Computed sequence changes in a minibinder against a NADAR family protein

The target was a NADAR family protein, or possibly one domain of it, from a Candidatus Methanomethylophilaceae archaeon.

Target sequence: MTPQPGWEEKRISAMEEVQMAKFTQHPELAKKLLDTGNAELIYTNTCGDDYWGIFEGKGENNLGKVLMKVRDRLSVDNAA

Starting minibinder sequence: QIYRVGGYILIIDFYREDGRLRVKIRIRKEDADDEDDDIYELDYELEDPNANATVTSVEEDDNILTVAVRYGNRPLIFIFPLR

Predicted structure:
Amino acid sequence: MTPQPGWEEKRISAMEEVQMAKFTQHPELAKKLLDTGNAELIYTNTCGDDYWGIFEGKGENNLGKVLMKVRDRLSVDNAA
Amino acid sequence: QIYRVGGYILIIDFYREDGRLRVKIRIRKEDADDEDDDIYELDYELEDPNANATVTSVEEDDNILTVAVRYGNRPLIFIFPLR
Repeated sequence: MTPQPGWEEKRISAMEEVQMAKFTQHPELAKKLLDTGNAELIYTNTCGDDYWGIFEGKGENNLGKVLMKVRDRLSVDNAA
Repeated sequence: QIYRVGGYILIIDFYREDGRLRVKIRIRKEDADDEDDDIYELDYELEDPNANATVTSVEEDDNILTVAVRYGNRPLIFIFPLR
């Protein structure tokens, strides 16, 4: 059960591609994400997840970071 | 500040502690009888204590609550999944 080196980066990249697929398949959701402009996105939860989100005011907010990167990728695709 | 959306009540307060600006967001179902039934209690530090902060929107869609806050030059959006 020992993680390989770079597994954390691979988890985040995989989540980014999952989110890209979701927003590509659902244009109405993509519009809502793009409408957030340059806002900082803070993903919260109640389950103690301080890796993907913020729990009790603390955490890495990695899903929020992924969503902001997905937002940027979608905006470049629209500009092309 | 009290917001009612999608059958939920959000209580959003900006306050200062030790010179730091903070936001406290409490969320509960509208028919909850006491405060122990809160779904979320978030207390989050806003890093620029000199900026004004205000709520610009509170929305519910597909069991996700979002709270948009204008804070200085950059908005913040808090995302609260409900299930």

All structures and binding outcomes here were predicted by computation, and none was measured experimentally.

Trial 1 applied I39V+D61Y+L76N to the starting binder, the first baseline. I39 (strand 4) grazed target T46, D61 (strand 5) formed a salt bridge with target K32, and L76 (strand 7) lay against target E40. The variant ranked worse. V39 still grazed T46, Y61 rested on target L29 and K32, and N76 shifted to target I42. Losing the charge pair may have contributed.

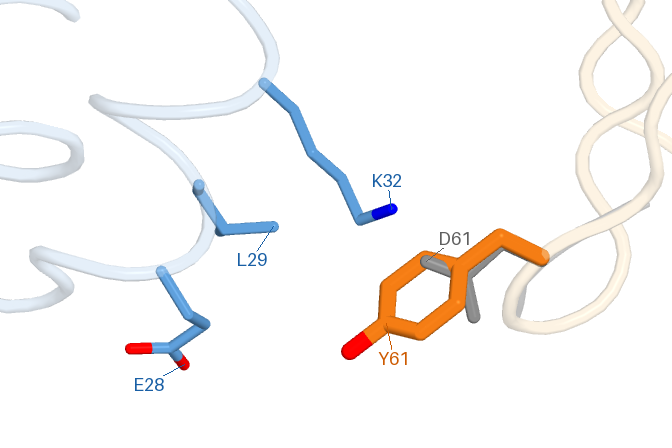
Binder D61Y with target E28, L29 and K32, showing the old side chain in gray, the new in orange and the target in blue. Throughout, dashed lines are the polar contacts of just the one model drawn; the text counts only contacts that most of the models share.

Trial 2 tested Y40E+P81K. Binder Y40 (strand 4) covered the target's T44–T46 loop, and P81 (strand 7) sat against target Y43. This pair was inferior by the score. E40 hydrogen-bonded to target T44 and the N45 backbone, but K81 only brushed target Y43 and T44. The new bonds perhaps failed to offset the loosened contact between proline and tyrosine rings.

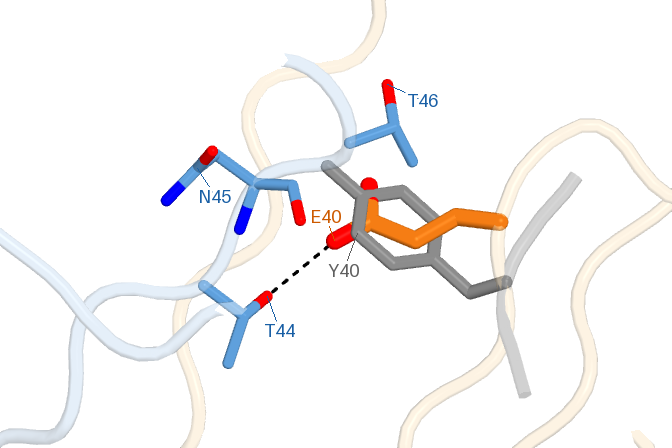
Binder Y40E with target T44, N45 and T46.

Trial 3 combined D61T+R74V+F80T. Binder D61 paired with target K32. On strand 7, R74 hydrogen-bonded to the target N38 backbone and lay along E40, near the like-charged target R71, while F80 rested on target T44. The changes were predicted to be deleterious. T80 hydrogen-bonded to T44, but T61 hardly reached K32, V74 had no lasting contact, and binder I79 left target Y43. The shorter side chains probably gave up too much contact.

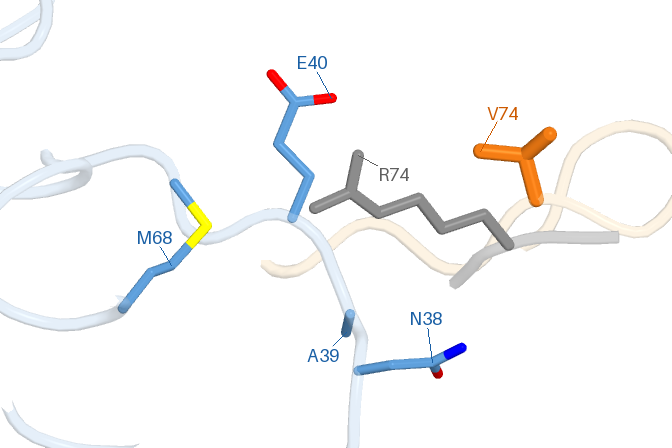
Binder R74V with target N38, A39, E40 and M68.

Trial 4 introduced Y40L+Y44E on strand 4, where Y40 covered target T44–T46 and Y44 leaned on target I42. It ranked far worse. L40 reached only target T46, and E44 moved to target G57. A carboxylate is a poor partner for isoleucine, so uncovering I42 was a plausible cause.

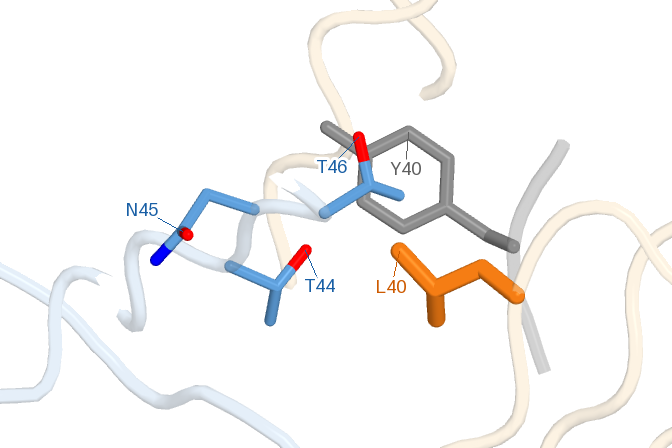
Binder Y40L with target T44, N45 and T46.

Trial 5 made Y44F+L76I, at binder residues touching target I42 and E40, respectively. The pair was predicted to be neutral, and the baseline stayed. F44 contacted target I42 and I54, while I76 skimmed target E40 and I42. The ring at position 44, rather than its hydroxyl, seemed to be what suited this nonpolar patch.

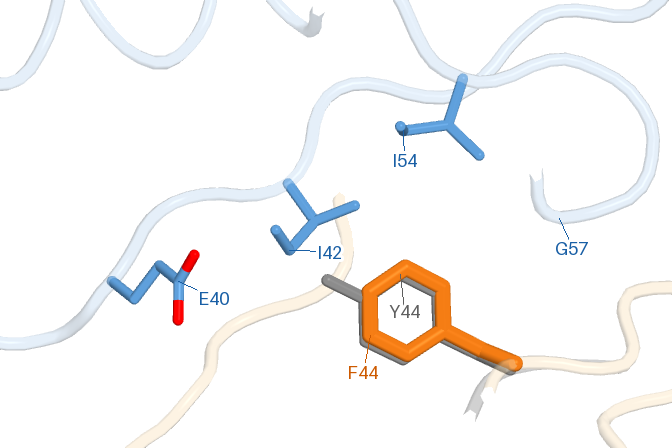
Binder Y44F with target E40, I42, I54 and G57.

Trial 6 tested Y40F+R74Q+F80W. Binder Y40 lay over target T44–T46, R74 engaged target N38 and E40, and F80 met target T44. The result was far inferior by the score. F40 lost T44, Q74 made only glancing contacts, and although W80 hydrogen-bonded to T44, binder I79 lost target Y43. Removing the arginine or crowding the strand with tryptophan could each have mattered.

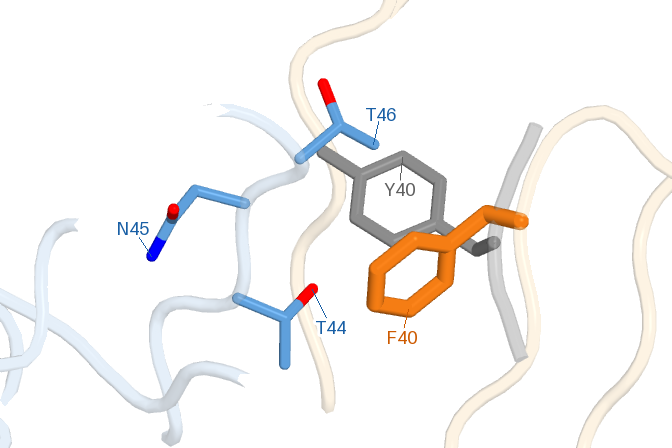
Binder Y40F with target T44, N45 and T46.

Trial 7 applied L42K+L76P+P81L. Binder L42 (strand 4) lightly touched target T44, I54 and G57, L76 met target E40, and P81 met target Y43. The variant ranked far worse. No reliable bound arrangement emerged, so contacts could not explain the result. Proline, lacking a backbone NH, may have distorted strand 7, which paired with the target's E40–T44 stretch.

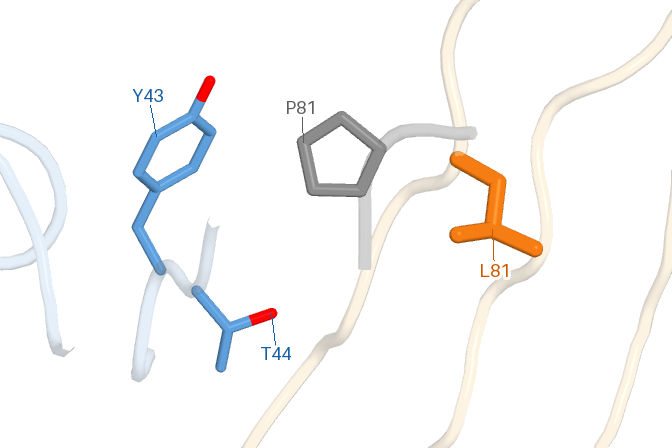
Binder P81L with target Y43 and T44, the variant superimposed on the earlier design's pose.

Trial 8 introduced Y40S+Y44W, replacing the binder tyrosines on target T44–T46 and I42. The ranking was essentially unchanged, and neither change was kept. S40 only grazed target T46, whereas W44 covered target I42 and I54. Either the ring at position 40 was dispensable or the tryptophan compensated for it.

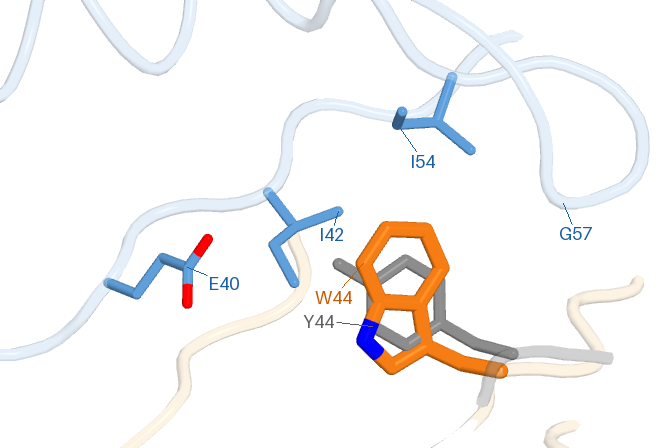
Binder Y44W with target E40, I42, I54 and G57.

Trial 9 combined I39V+R74G+P81N. Binder I39 brushed target T46, R74 engaged target N38 and E40, and P81 adjoined target Y43. The combination was predicted to be deleterious. V39 and N81 kept their partners, and binder Y40 gained a hydrogen bond to the target N45 backbone, but G74 made no stable contact. Loss of the arginine was again a likely contributor.

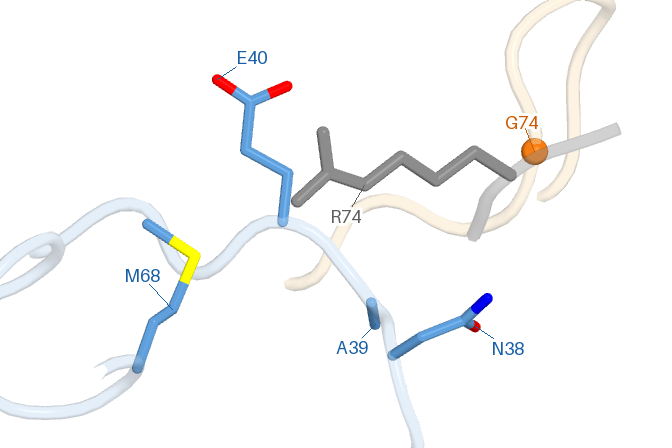
Binder R74G with target N38, A39, E40 and M68.

Trial 10 tested I39V+L42A+F80W. Binder I39 and L42 made marginal contacts, with target T46 and with T44, I54 and G57, respectively, and F80 rested on T44. It ranked worse. V39 changed little, A42 lost contact, and W80 hydrogen-bonded to T44. Binder R74 exchanged its bond to target N38 for a salt bridge with E40, while binder Y40 and Y44 left target T44 and I42. Strand 4 may have settled less well against the target.

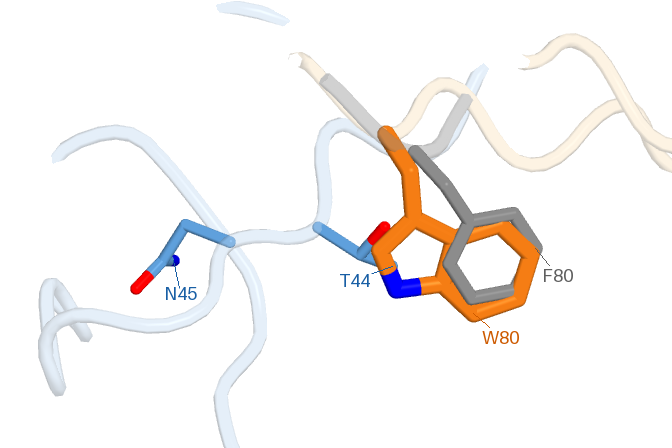
Binder F80W with target T44 and N45.

Trial 11 made P75R+R83Q. Binder P75 (strand 7) touched target A39 and paired through its backbone with target E40, while the terminal R83 had no persistent contact. The variant was superior by the score and became the baseline. R75 kept the proline's contacts, and Q83 stayed free. Binder R74 now formed a salt bridge with target E40, left N38 and no longer sat near target R71. Better charge pairing may have helped, although the same bridge had not rescued trial 10, and neither change was tested alone.

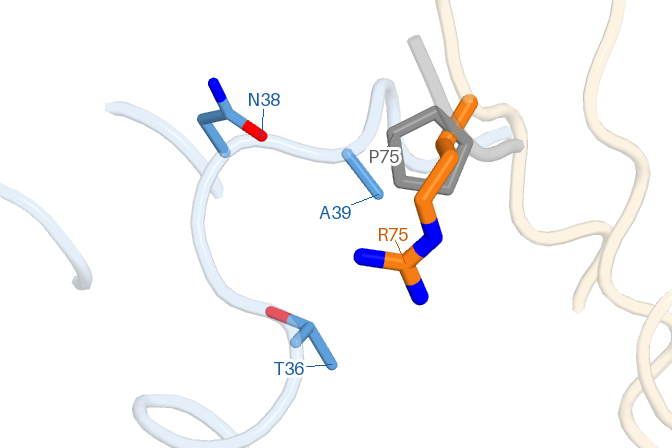
Binder P75R with target T36, N38 and A39.

Trial 12 applied F78H+P81N to this baseline. Binder F78 (strand 7) lay on target I42, and P81 on target Y43. The pair was predicted to be strongly deleterious. Both replacements kept those partners, but binder Y44 left I42 and binder I79 lost a backbone hydrogen bond to target T44. More polar side chains presumably suited these surfaces poorly and loosened the strand.

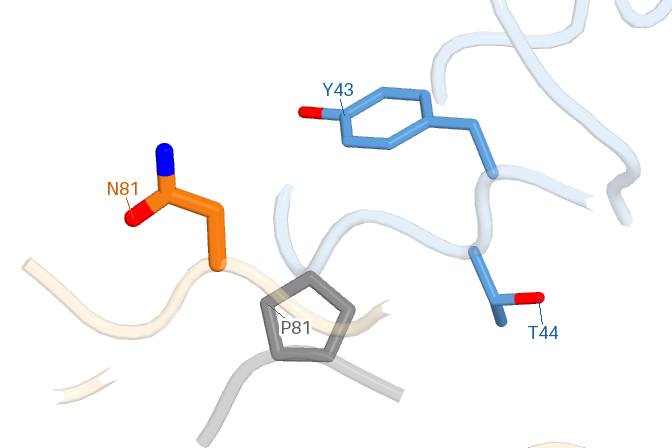
Binder P81N with target Y43 and T44.

Trial 13 introduced R75L+L76Y+I77N along strand 7. R75 touched target A39, L76 now met target I42, and I77 nestled among target T36, A39 and L41. The design ranked worse. Backbone pairing survived and L75 kept A39, but Y76 moved to target E40, N77 lost T36 and A39, and binder P81 left target Y43. Asparagine was probably too polar for this largely nonpolar niche.

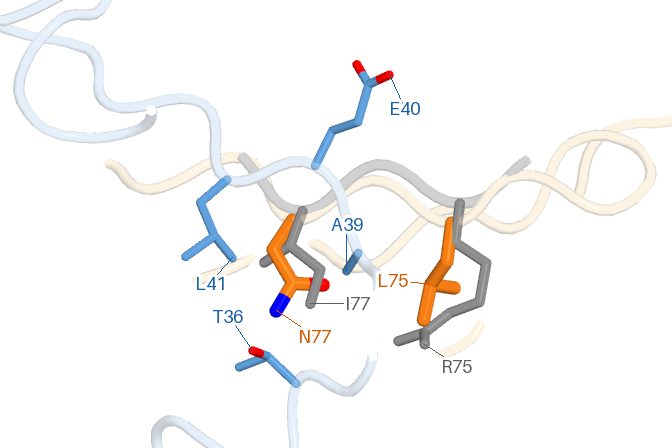
Binder I77N and R75L with target T36, A39, E40 and L41.

Trial 14 tested D43N+I79S. Binder D43 (strand 4) skimmed target G57, while I79 (strand 7) touched target Y43 and made backbone hydrogen bonds with target I42 and T44. The changes were predicted to be neutral and were not retained. N43 brushed target E56 and G57, and S79 preserved the isoleucine's contacts, though binder P81 left Y43. Position 79 apparently contributed mainly through its backbone.

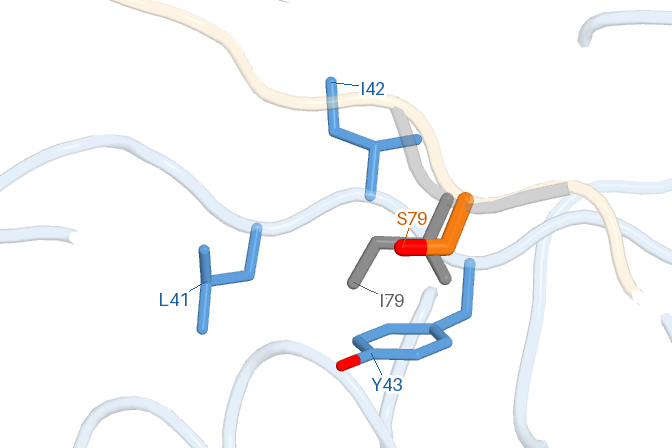
Binder I79S with target L41, I42 and Y43.

Trial 15 combined I79K+F80L+P81R, replacing the binder segment that paired with target I42 and T44 and lay against Y43 and T44. By the score, it was far inferior. The complex could not be modelled with confidence, leaving no contacts to interpret. Long, charged side chains flanking target Y43 may have disrupted the pairing.

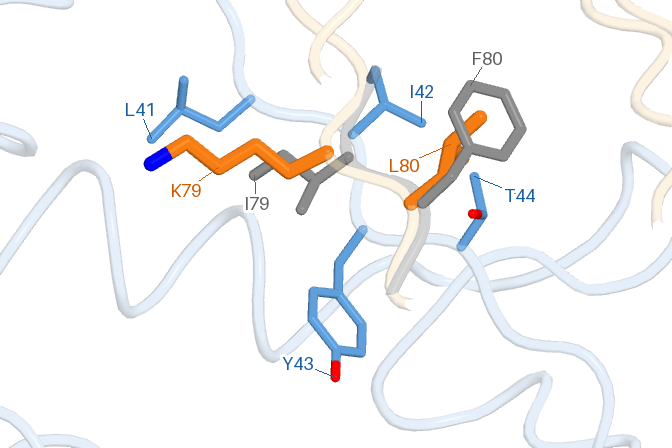
Binder I79K and F80L with target L41, I42, Y43 and T44, the variant superimposed on the earlier design's pose.

Trial 16 made E41D+E45D+Y71H. None of binder E41 and E45 (strand 4) or Y71 (strand 6) touched the target consistently. The variant ranked better and became the baseline. D41 grazed target E56, D45 and H71 remained out of contact, and binder L76 regained target E40. These small shifts did not explain the gain, which may have arisen indirectly through the binder's own sheet.

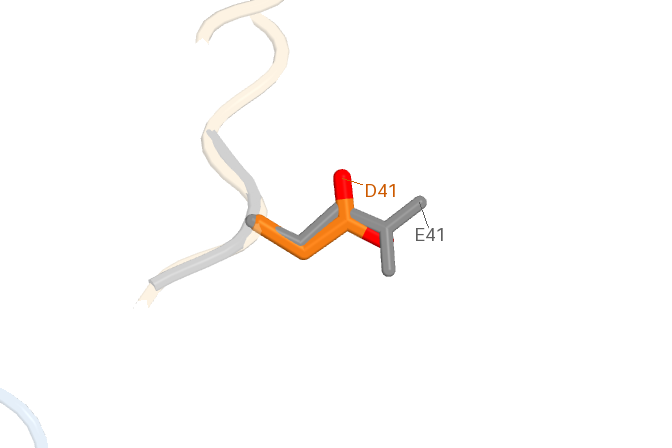
Binder E41D, with no target residue near enough to be drawn.

Trial 17 applied F80R+Q83A. Binder F80 rested on target T44, and the terminal Q83 was free. The pair was predicted to be deleterious. A83 stayed free, while R80 left T44 to hydrogen-bond with target T46, and binder I79 lost target Y43. As in trials 3, 6 and 10, a new hydrogen bond seemed a poor exchange for the phenylalanine's fit.

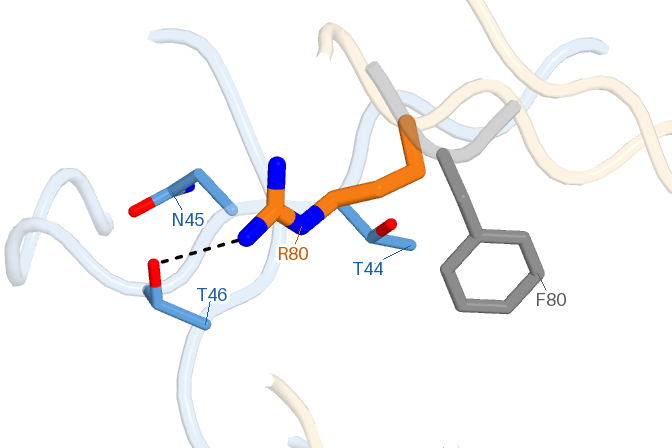
Binder F80R with target T44, N45 and T46.

Trial 18 tested R75L+F78Y. In this baseline, binder R75 hydrogen-bonded to the target T36 backbone, besides contacting A39 and E40, and F78 lay on target I42. The variant ranked worse. L75 lost only the T36 bond, and Y78 stayed on I42. Either that loss or a hydroxyl beside a nonpolar surface could have been responsible.

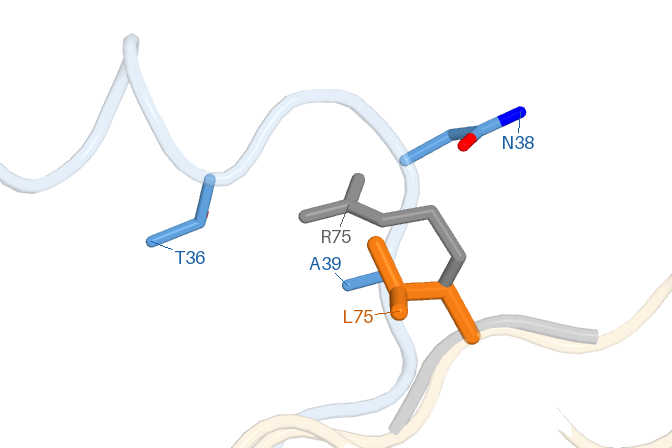
Binder R75L with target T36, N38 and A39.

The best design came from trial 16 and carried E41D+E45D+Y71H+P75R+R83Q. It ranked better than the start, and its interface was predicted with confidence.

Final minibinder sequence: QIYRVGGYILIIDFYREDGRLRVKIRIRKEDADDEDDDIYDLDYDLEDPNANATVTSVEEDDNILTVAVRHGNRRLIFIFPLQ

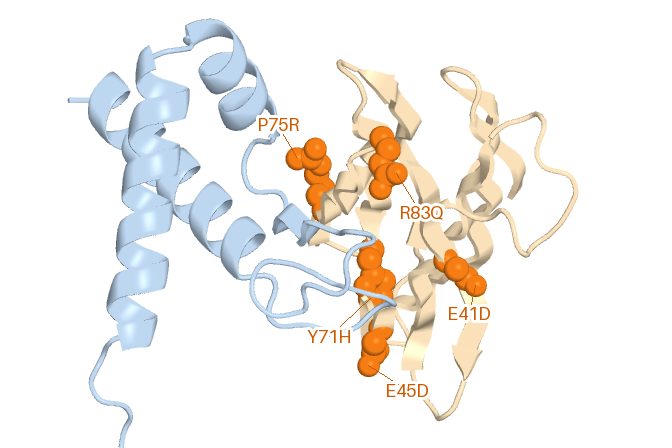
The final complex, with the target in pale blue, the binder in pale orange and side chains differing from the start as orange spheres.

Overall, the predictions favored a binder strand paired with target E40, I42 and T44 through the backbones of positions 75, 77 and 79. Around it they favored nonpolar side chains: binder I77 against target T36, A39 and L41, F78 and an aromatic residue at 44 on target I42, leucine or isoleucine at 76, F80 on target T44, and P81 on target Y43. The preferred charged residues were binder D61 opposite target K32, R74 opposite target E40, and R75 reaching the target T36 backbone. Binder positions 40 and 79 each tolerated serine in one combination.

Because changes were always made in groups, these preferences remained inferences. The predictions argued against proline at binder position 76, polar or charged groups on the target's nonpolar patches, removing D61, R74 or R75, and replacing F80 or P81, even where a replacement added a hydrogen bond.